# Editing a nanobody against a DUF2187 domain-containing protein

Target, a DUF2187 domain-containing protein from the Bacillus cereus group: MDHNTKVKLGDYVQFLYRKNSNLQLTGFVVNILQNTIVVDITEMVDIEVDDVRQVVKHGYYNKVVPTQIKNNAS

Starting nanobody, numbered sequentially: QVQLVESGGGLVQAGGSLRLSCAASRRTFNRLTIAWFRQAPGKEREFVAKINVFLGQTTYGDSVKGRFTISRDNAEYLVYLQMDSLKPEDTAVYYCAAIRAEYLDNSEENFAYWGQGTQVTVSS

Backbone model:
């Protein structure tokens, strides 16, 4: 099906903005449905968008894990 | 409005190290991609490194890859550029710059906020 369907509520994801594919949105998962997830982008969004709740099809988002300060210092 | 202030520039001998700091506004820090650019006299400004502040994702210019490390400190609202194995050709004014993290095209011309610059001089 898709490779990253193991998201959970509260996980952060990135995905292309449906209305402008030059823009990438980041938010956290607030609902997981059969074919989609619902993502809340309020915390991170700093551009004009149509809605702070975004519906994204499975396979069209990537899970991201915010890394610790100086994340690549290991 | 994003304010950026660079510090840490100076004179260092070739092979030496230096760490630059970029202080950013608390309110916007986590919503930015912050980058370092540099400009040597008579040359075009050149991309050095960038970091997505929230996610910690980094990218480096080819001329500095393996020698420079960009990082951030969320508690202090700082981005660092650790510069190791410095060469005379690294001599330049170094600028901290910022763009909203949503923009995929983060070419230099799209960076909206710029610091004043800090001079780095590498002597032989």
């Amino acid at each position: 099906m898709d490779h990253n369907t193991k998201v959970k509520l509260g996980d952060y994801v990135q995905f292309l903005y449906r209305k402008n594919s030059n823009l990438q949105l980041t938010g956290f998962v607030v609902n997981i449905l059969q074919n989609t997830i619902v993502v809340d982008i309020t915390e991170m969004v700093d551009i004009e968008v149509d809605d702070v709740r975004q519906v994204v099809k499975h396979g069209y988002y990537n899970k991201v894990v915010p890394t610790q300060i100086k994340n690549n210092a290991s | 409005q994003v304010q950026l202030v660079e510090s840490g520039g100076g004179l260092v001998q070739a092979g030496g190290s230096l760490r630059l700091s970029c202080a950013a506004s608390r309110r916007t820090f986590n919503r930015l991609t912050i980058a370092w650019f540099r400009q040597a006299p008579g040359k075009e400004r050149e991309f050095v490194a960038k970091i997505n502040v929230f996610l910690g994702q980094t990218t480096y210019g080819d001329s500095v890859k393996g020698r420079f490390t960009i990082s951030r400190d969320n508690a202090e609202y700082l981005v660092y550029l650790q510069m190791d194995s410095l060469k005379p050709e690294d001599t330049a004014v170094y600028y901290c710059a910022a763009i909203r993290a949503e923009y995929l095209d983060n070419s230099e011309e799209n960076f909206a906020y710029w610091g004043q610059g800090t001079q780095v001089t590498v002597s032989s």

All structures and effects on binding were predicted by computer, and none was measured.

## p.Phe54Gln + p.Gly56Ala + p.Leu104Lys

In the binder's CDR2, Phe54 lay against target Tyr12, Met44 and Pro66, and Gly56 grazed Thr67. In CDR3, Leu104 contacted target Asn22, Leu23 and Gln24. The mutant scored below the starting design, which remained the parent. It had no reliable pose, perhaps because two hydrophobic contact residues had become polar.

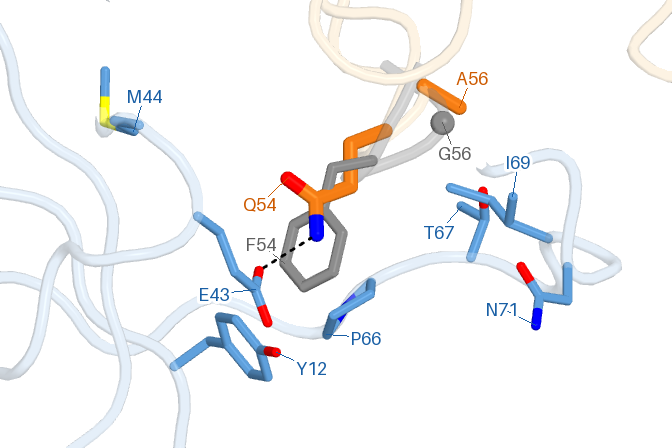
Edits p.Phe54Gln + p.Gly56Ala near target Tyr12, Met44 and Pro66, with old side chains gray, new ones orange and target residues blue. The close-ups each come from a single predicted structure, whose polar contacts are dashed; the text counts only contacts that most of the models share.

## p.Ile99Val + p.Glu102Val + p.Asn110Asp

Of these CDR3 residues, only Glu102 steadily touched the target, pairing backbones with Gln24, hydrogen-bonding to the Asp46 backbone and meeting Val45 and Ile47. The combination was predicted to be deleterious. No dependable pose emerged; valine may have been too short and nonpolar to replace glutamate.

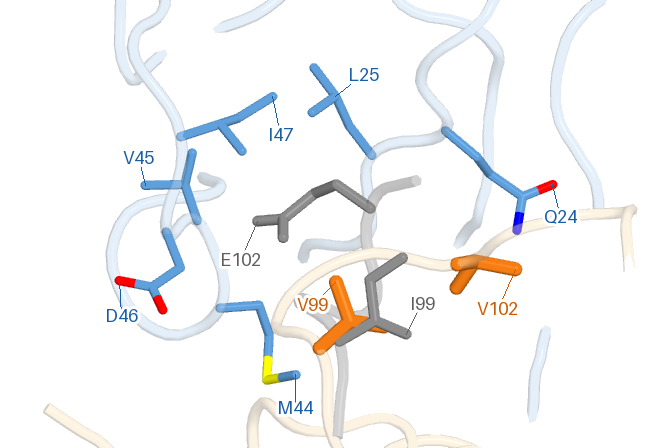
Edits p.Ile99Val + p.Glu102Val overlaid on the parent's pose, near target Gln24, Asp46 and Ile47.

## p.Phe54Trp

This edit enlarged the binder ring that rested on target Tyr12, Met44 and Pro66. It was predicted to destabilize the complex. The mutant could not be placed with confidence, suggesting that this parent accommodated the extra bulk poorly.

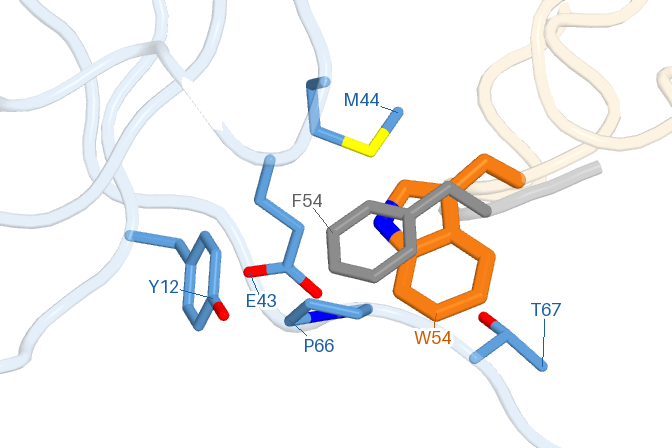
Edit p.Phe54Trp beside target Tyr12, Met44 and Pro66.

## p.Asn52Tyr + p.Glu102Gln

Asn52 in CDR2 only brushed target Gln14, while binder Glu102 lay against target Gln24 and Val45 through Ile47. The pair was predicted to be beneficial, and the mutant became the parent.

The pose shifted. Gln102 kept the backbone pairing with target Gln24 and hydrogen-bonded to Thr26, while Tyr52 lightly touched target Gln14, Thr26 and Met44. Binder Leu104 reached target Leu16, and both it and neighboring Asp105 gained backbone hydrogen bonds to target Asn22. Removing a negative charge near target Asp46 while staying polar may have helped, though neither edit was tested alone.

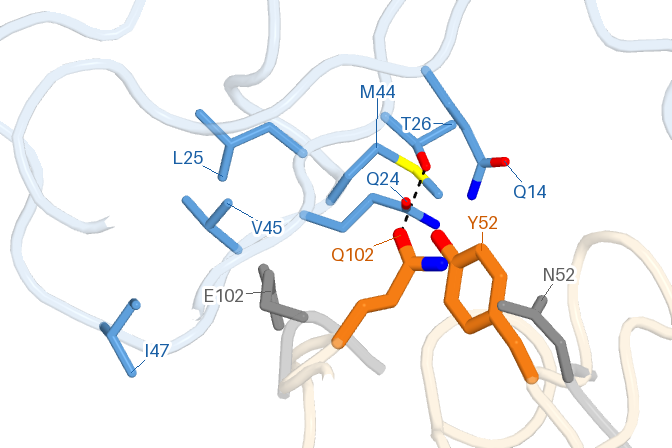
Edits p.Asn52Tyr + p.Glu102Gln near target Gln14, Gln24, Thr26 and Met44.

## p.Phe54Trp + p.Ile99Val + p.Asn110Met

Binder Phe54 now contacted target Tyr12, Thr26, Met44 and Pro66. In CDR3, Ile99 and Asn110 skimmed target Asp46 and Asn22, respectively. This mutant scored above the parent, and all three edits were carried forward.

Trp54 covered target Tyr12, Thr26, Glu43 and Pro66 and paired backbones with Thr67; Val99 and Met110 made little or no contact. Binder Asn30 gained contact with target Ile69, while Gln102 lost its bond to target Thr26. Tryptophan had been unfavorable earlier, so the shifted pose may have made room for it, or the accompanying edits may have contributed.

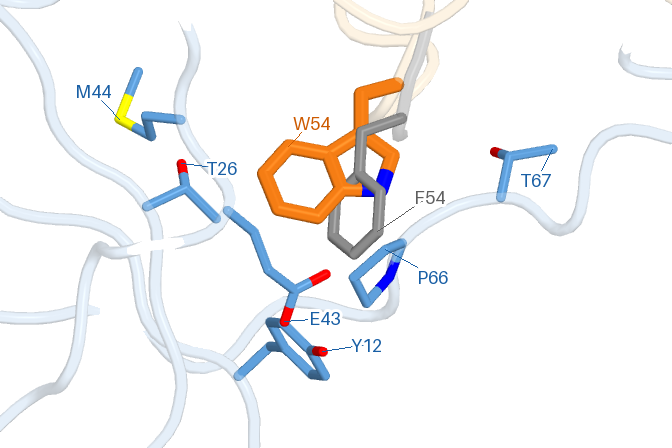
Edit p.Phe54Trp among target Tyr12, Thr26, Glu43 and Pro66.

## p.Arg31His + p.Leu55Ser + p.Ala101Trp

Arg31 in CDR1 formed a salt bridge with target Glu43 and bonded to its backbone. Binder Leu55 sat on target Thr26, Val64 and Pro66, and Ala101 grazed target Leu23 and Ile47. Together the edits were predicted to be very harmful. No reliable pose remained. A lost charge pair, lost hydrophobic packing and crowding by tryptophan were all plausible causes.

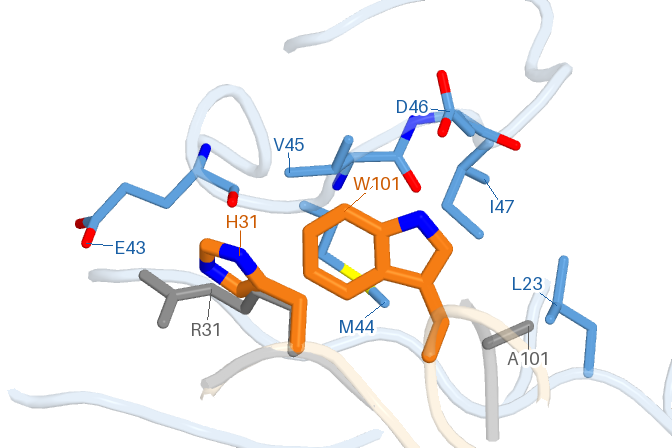
Edits p.Arg31His + p.Ala101Trp overlaid on the parent's pose, near target Leu23, Glu43 and Ile47.

## p.Arg27Met + p.Trp54Leu

Arg27 in CDR1 had no steady partner, whereas Trp54 spanned target Tyr12, Thr26, Glu43 and Pro66. The mutant scored far below the parent. Met27 made no lasting contact. Leu54 met target Met44 and Pro66 and still bonded to Thr67, but gave up Tyr12, Thr26 and Glu43. Leucine probably covered too little of a patch suited to a broad ring.

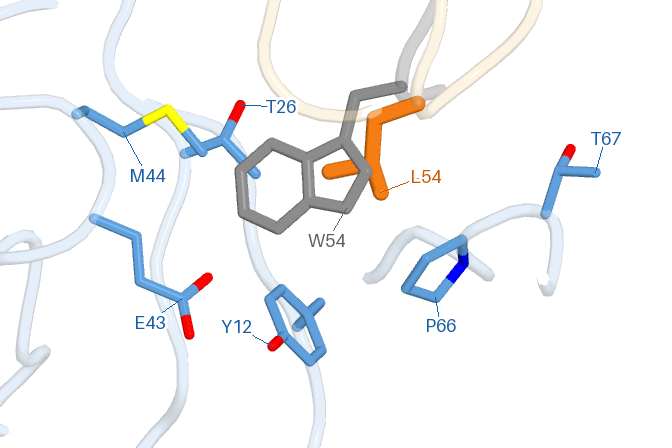
Edit p.Trp54Leu near target Tyr12, Met44, Pro66 and Thr67.

## p.Thr28Ser

This edit removed a methyl group from CDR1 Thr28, which had no persistent target contact. It was predicted to be neutral, and the parent was kept. Ser28 found no partner either, which likely explained the tolerance.

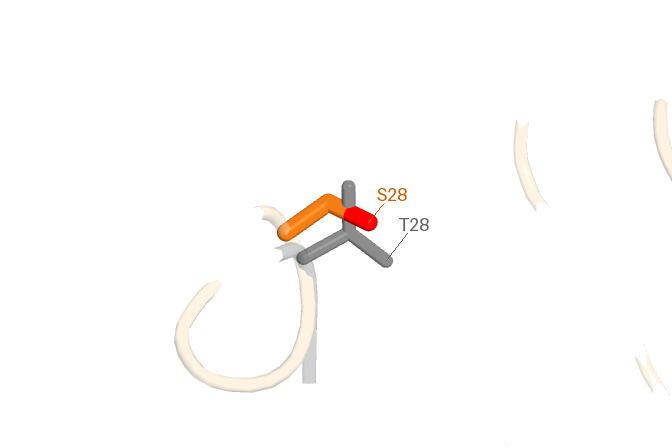
Edit p.Thr28Ser, with no target residue close enough to draw.

## p.Tyr52Asn + p.Tyr103Arg + p.Leu104Val

Binder Tyr52 brushed target Thr26 and Met44, and Tyr103 lay on target Asn22 and Leu23. Binder Leu104 contacted target Leu16 and Gln24, with its backbone bonded to Asn22. These edits were predicted to destabilize the complex greatly. With no trustworthy pose, the cause was uncertain, but a charge at 103 and a shorter side chain at 104 could have undone CDR3 packing.

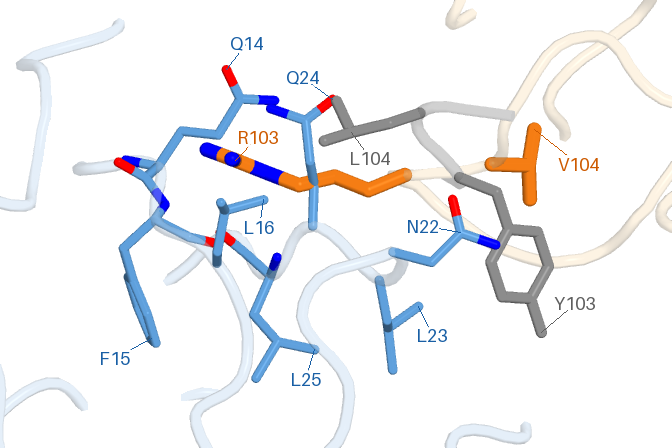
Edits p.Tyr103Arg + p.Leu104Val overlaid on the parent's pose, near target Leu16, Asn22 and Leu23.

## p.Tyr52Trp + p.Arg100Gly + p.Asp105Asn

Binder Tyr52 lightly touched target Thr26 and Met44, Arg100 formed a salt bridge with target Asp46, and the Asp105 backbone bonded to target Asn22. The set was predicted to be strongly deleterious.

Trp52 packed more fully and Asn105 kept the backbone bond, but Gly100 hardly reached target Asp46. Binder Trp54 also lost its backbone pairing with target Thr67. The missing salt bridge was a likely cause, although it was not isolated.

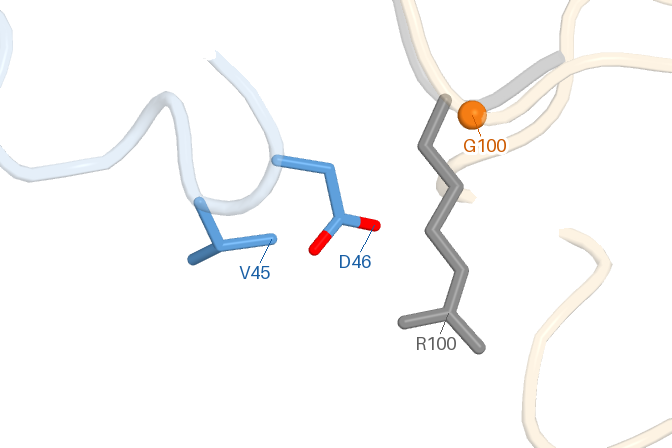
Edit p.Arg100Gly beside target Val45 and Asp46.

## p.Asn30Tyr + p.Trp54Tyr

Tyrosine replaced both CDR1 Asn30, which touched target Ile69, and Trp54, which covered target Tyr12, Thr26, Glu43 and Pro66. The result scored below the parent. Tyr30 still met target Ile69, but Tyr54 traded target Tyr12 and Glu43 for Met44, and binder Arg31 lost its salt bridge. The smaller ring may have supported this region less well.

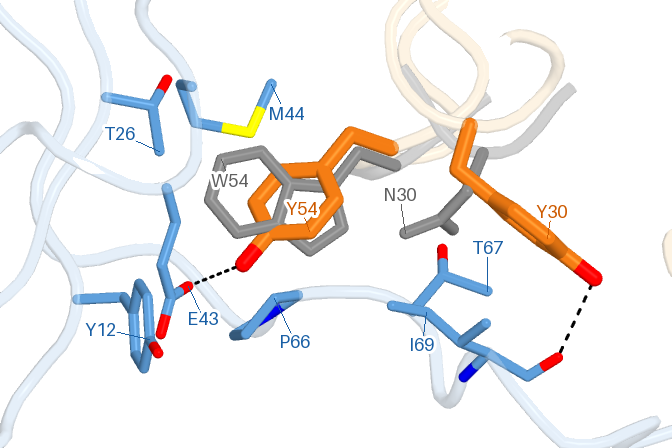
Edits p.Asn30Tyr + p.Trp54Tyr near target Tyr12, Glu43, Pro66 and Ile69.

## p.Arg27Ile + p.Trp54Tyr

Here the same swap of Trp54, on the target patch around Tyr12 and Pro66, accompanied an edit at binder Arg27, which lacked steady contacts. The pair was predicted to be harmful. Ile27 gained no partner, Tyr54 again lost target Tyr12 and Glu43, and binder Arg31 again lost its salt bridge. The repetition pointed to Tyr54 as the probable cause.

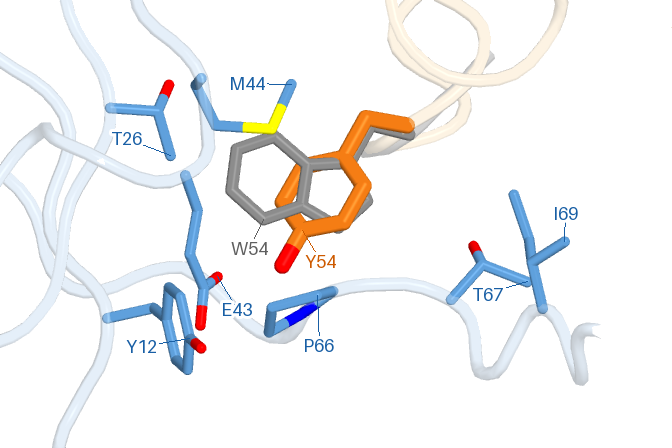
Edit p.Trp54Tyr near target Tyr12, Thr26, Glu43 and Met44.

## p.Gln102His

Binder Gln102 hydrogen-bonded to target Gln14 and lay against Gln24, backbone paired to backbone. Histidine scored about level with the parent and was not adopted. It preserved those contacts and added a hydrogen bond to target Gln24, suggesting that either polar, largely uncharged side chain could serve.

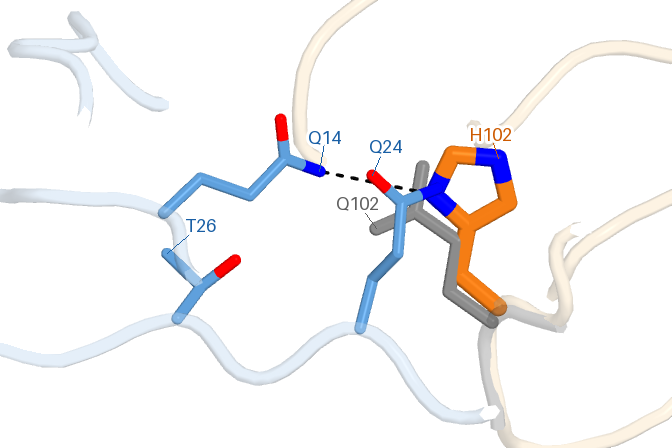
Edit p.Gln102His beside target Gln14, Gln24 and Thr26.

## p.Arg27Lys + p.Tyr103Lys

Lysine replaced binder Arg27, which had no stable contact, and Tyr103, which rested on target Asn22 and Leu23. This mutant scored far below the parent and had no convincing pose. Since the edit at 27 was conservative, exchanging the ring at 103 for a flexible cation was the likelier cause.

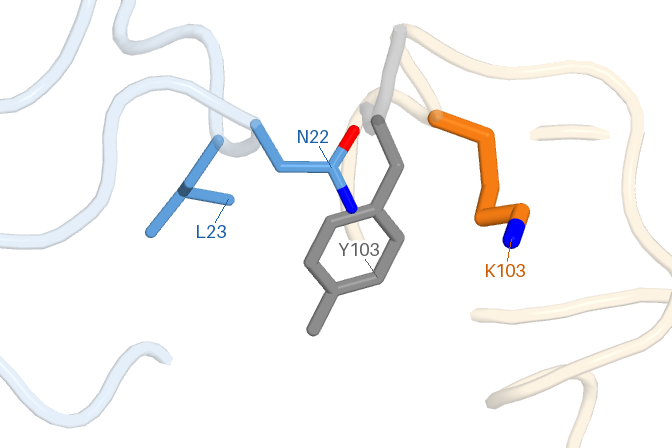
Edit p.Tyr103Lys overlaid on the parent's pose, beside target Asn22 and Leu23.

## p.Asn30Tyr + p.Arg31Glu

In CDR1, Asn30 touched target Ile69 and Arg31 paired with target Glu43. The edits were predicted to destabilize the complex. Tyr30 retained the contact with target Ile69, but Glu31 held no steady partner. Reversing the charge probably turned attraction to target Glu43 into repulsion.

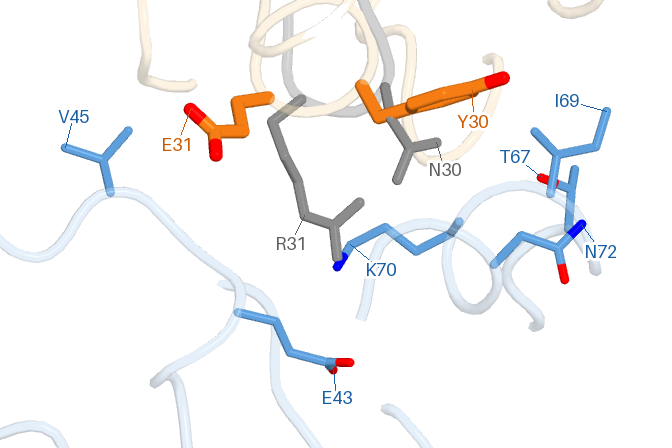
Edits p.Asn30Tyr + p.Arg31Glu near target Glu43 and Ile69.

## p.Tyr103Phe + p.Leu104Gly + p.Asp105Arg

All three CDR3 residues contacted target Asn22; Tyr103 also met target Leu23, and Leu104 met target Leu16 and Gln24. Replacing them was predicted to be highly deleterious. The binder could not be positioned reliably. Glycine may have removed packing and loosened the loop, though the lost hydroxyl and reversed charge could also have mattered.

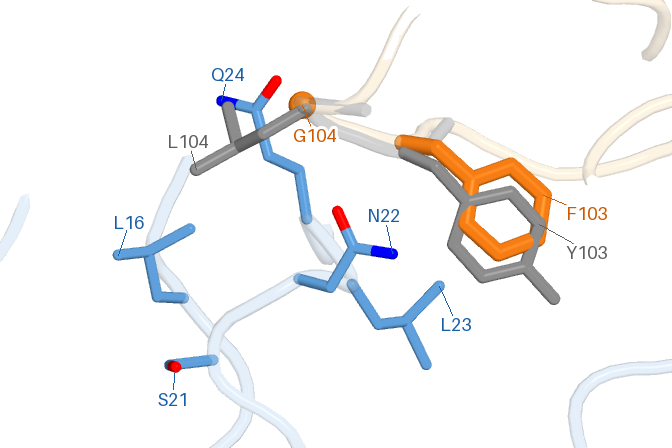
Edits p.Tyr103Phe + p.Leu104Gly overlaid on the parent's pose, near target Leu16, Asn22 and Gln24.

## p.Asn30Gly

This edit removed the CDR1 side chain that leaned on target Ile69. It was predicted to be helpful and was kept. Gly30 only grazed target Ile69, so the contacts did not explain the gain. Glycine may have allowed a more favorable loop conformation.

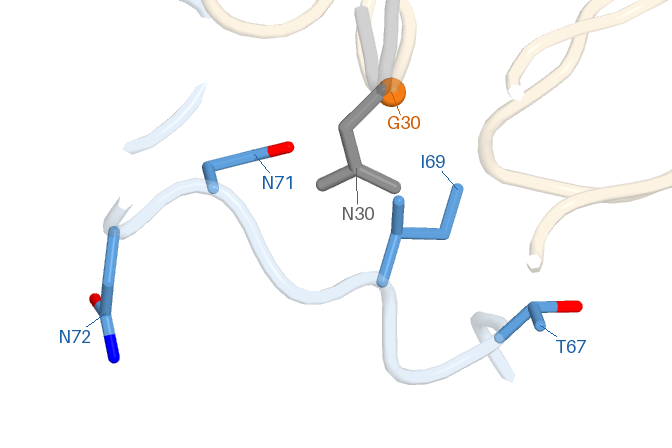
Edit p.Asn30Gly near target Thr67, Ile69 and Asn71.

## The final design

The best design carried p.Asn30Gly + p.Asn52Tyr + p.Phe54Trp + p.Ile99Val + p.Glu102Gln + p.Asn110Met. It scored far above the start, and its interface was predicted with moderate confidence.

Final sequence: QVQLVESGGGLVQAGGSLRLSCAASRRTFGRLTIAWFRQAPGKEREFVAKIYVWLGQTTYGDSVKGRFTISRDNAEYLVYLQMDSLKPEDTAVYYCAAVRAQYLDNSEEMFAYWGQGTQVTVSS

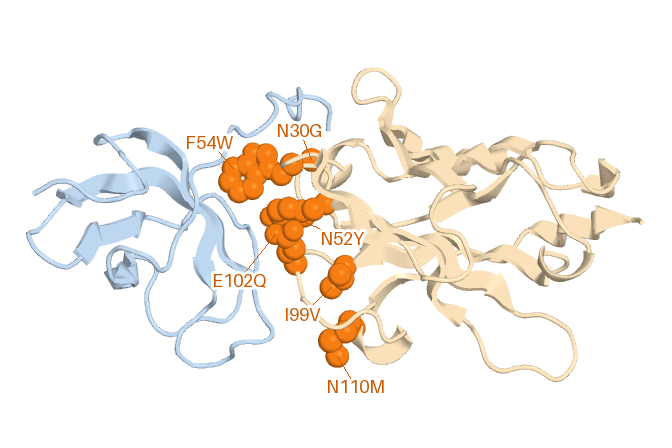
The final complex, with the target pale blue, the binder pale orange and side chains that differ from the start as orange spheres.

## What the predictions favored

In CDR2, the predictions favored Trp54 over target Tyr12, Thr26, Glu43 and Pro66, with hydrophobic Leu55 alongside on target Val64. Tryptophan's advantage depended on context, appearing only with other edits. Binder Arg31 and Arg100 supplied positive charges opposite target Glu43 and Asp46, and glycine was preferred at 30. In the final model, framework Arg72, Asn74 and Tyr77 also met target Thr67, Ile69 and Lys70, but were never varied.

In CDR3, the favored arrangement paired backbones with target Asn22 and Gln24, with an uncharged polar residue at 102, tyrosine at 103 against target Leu23, and leucine at 104 against target Leu16.

Mostly through combined edits, the predictions argued against removing the arginines at binder positions 31 and 100, shrinking Trp54 once it was accommodated, making 55 polar, placing a positive charge at 103, or shortening Leu104.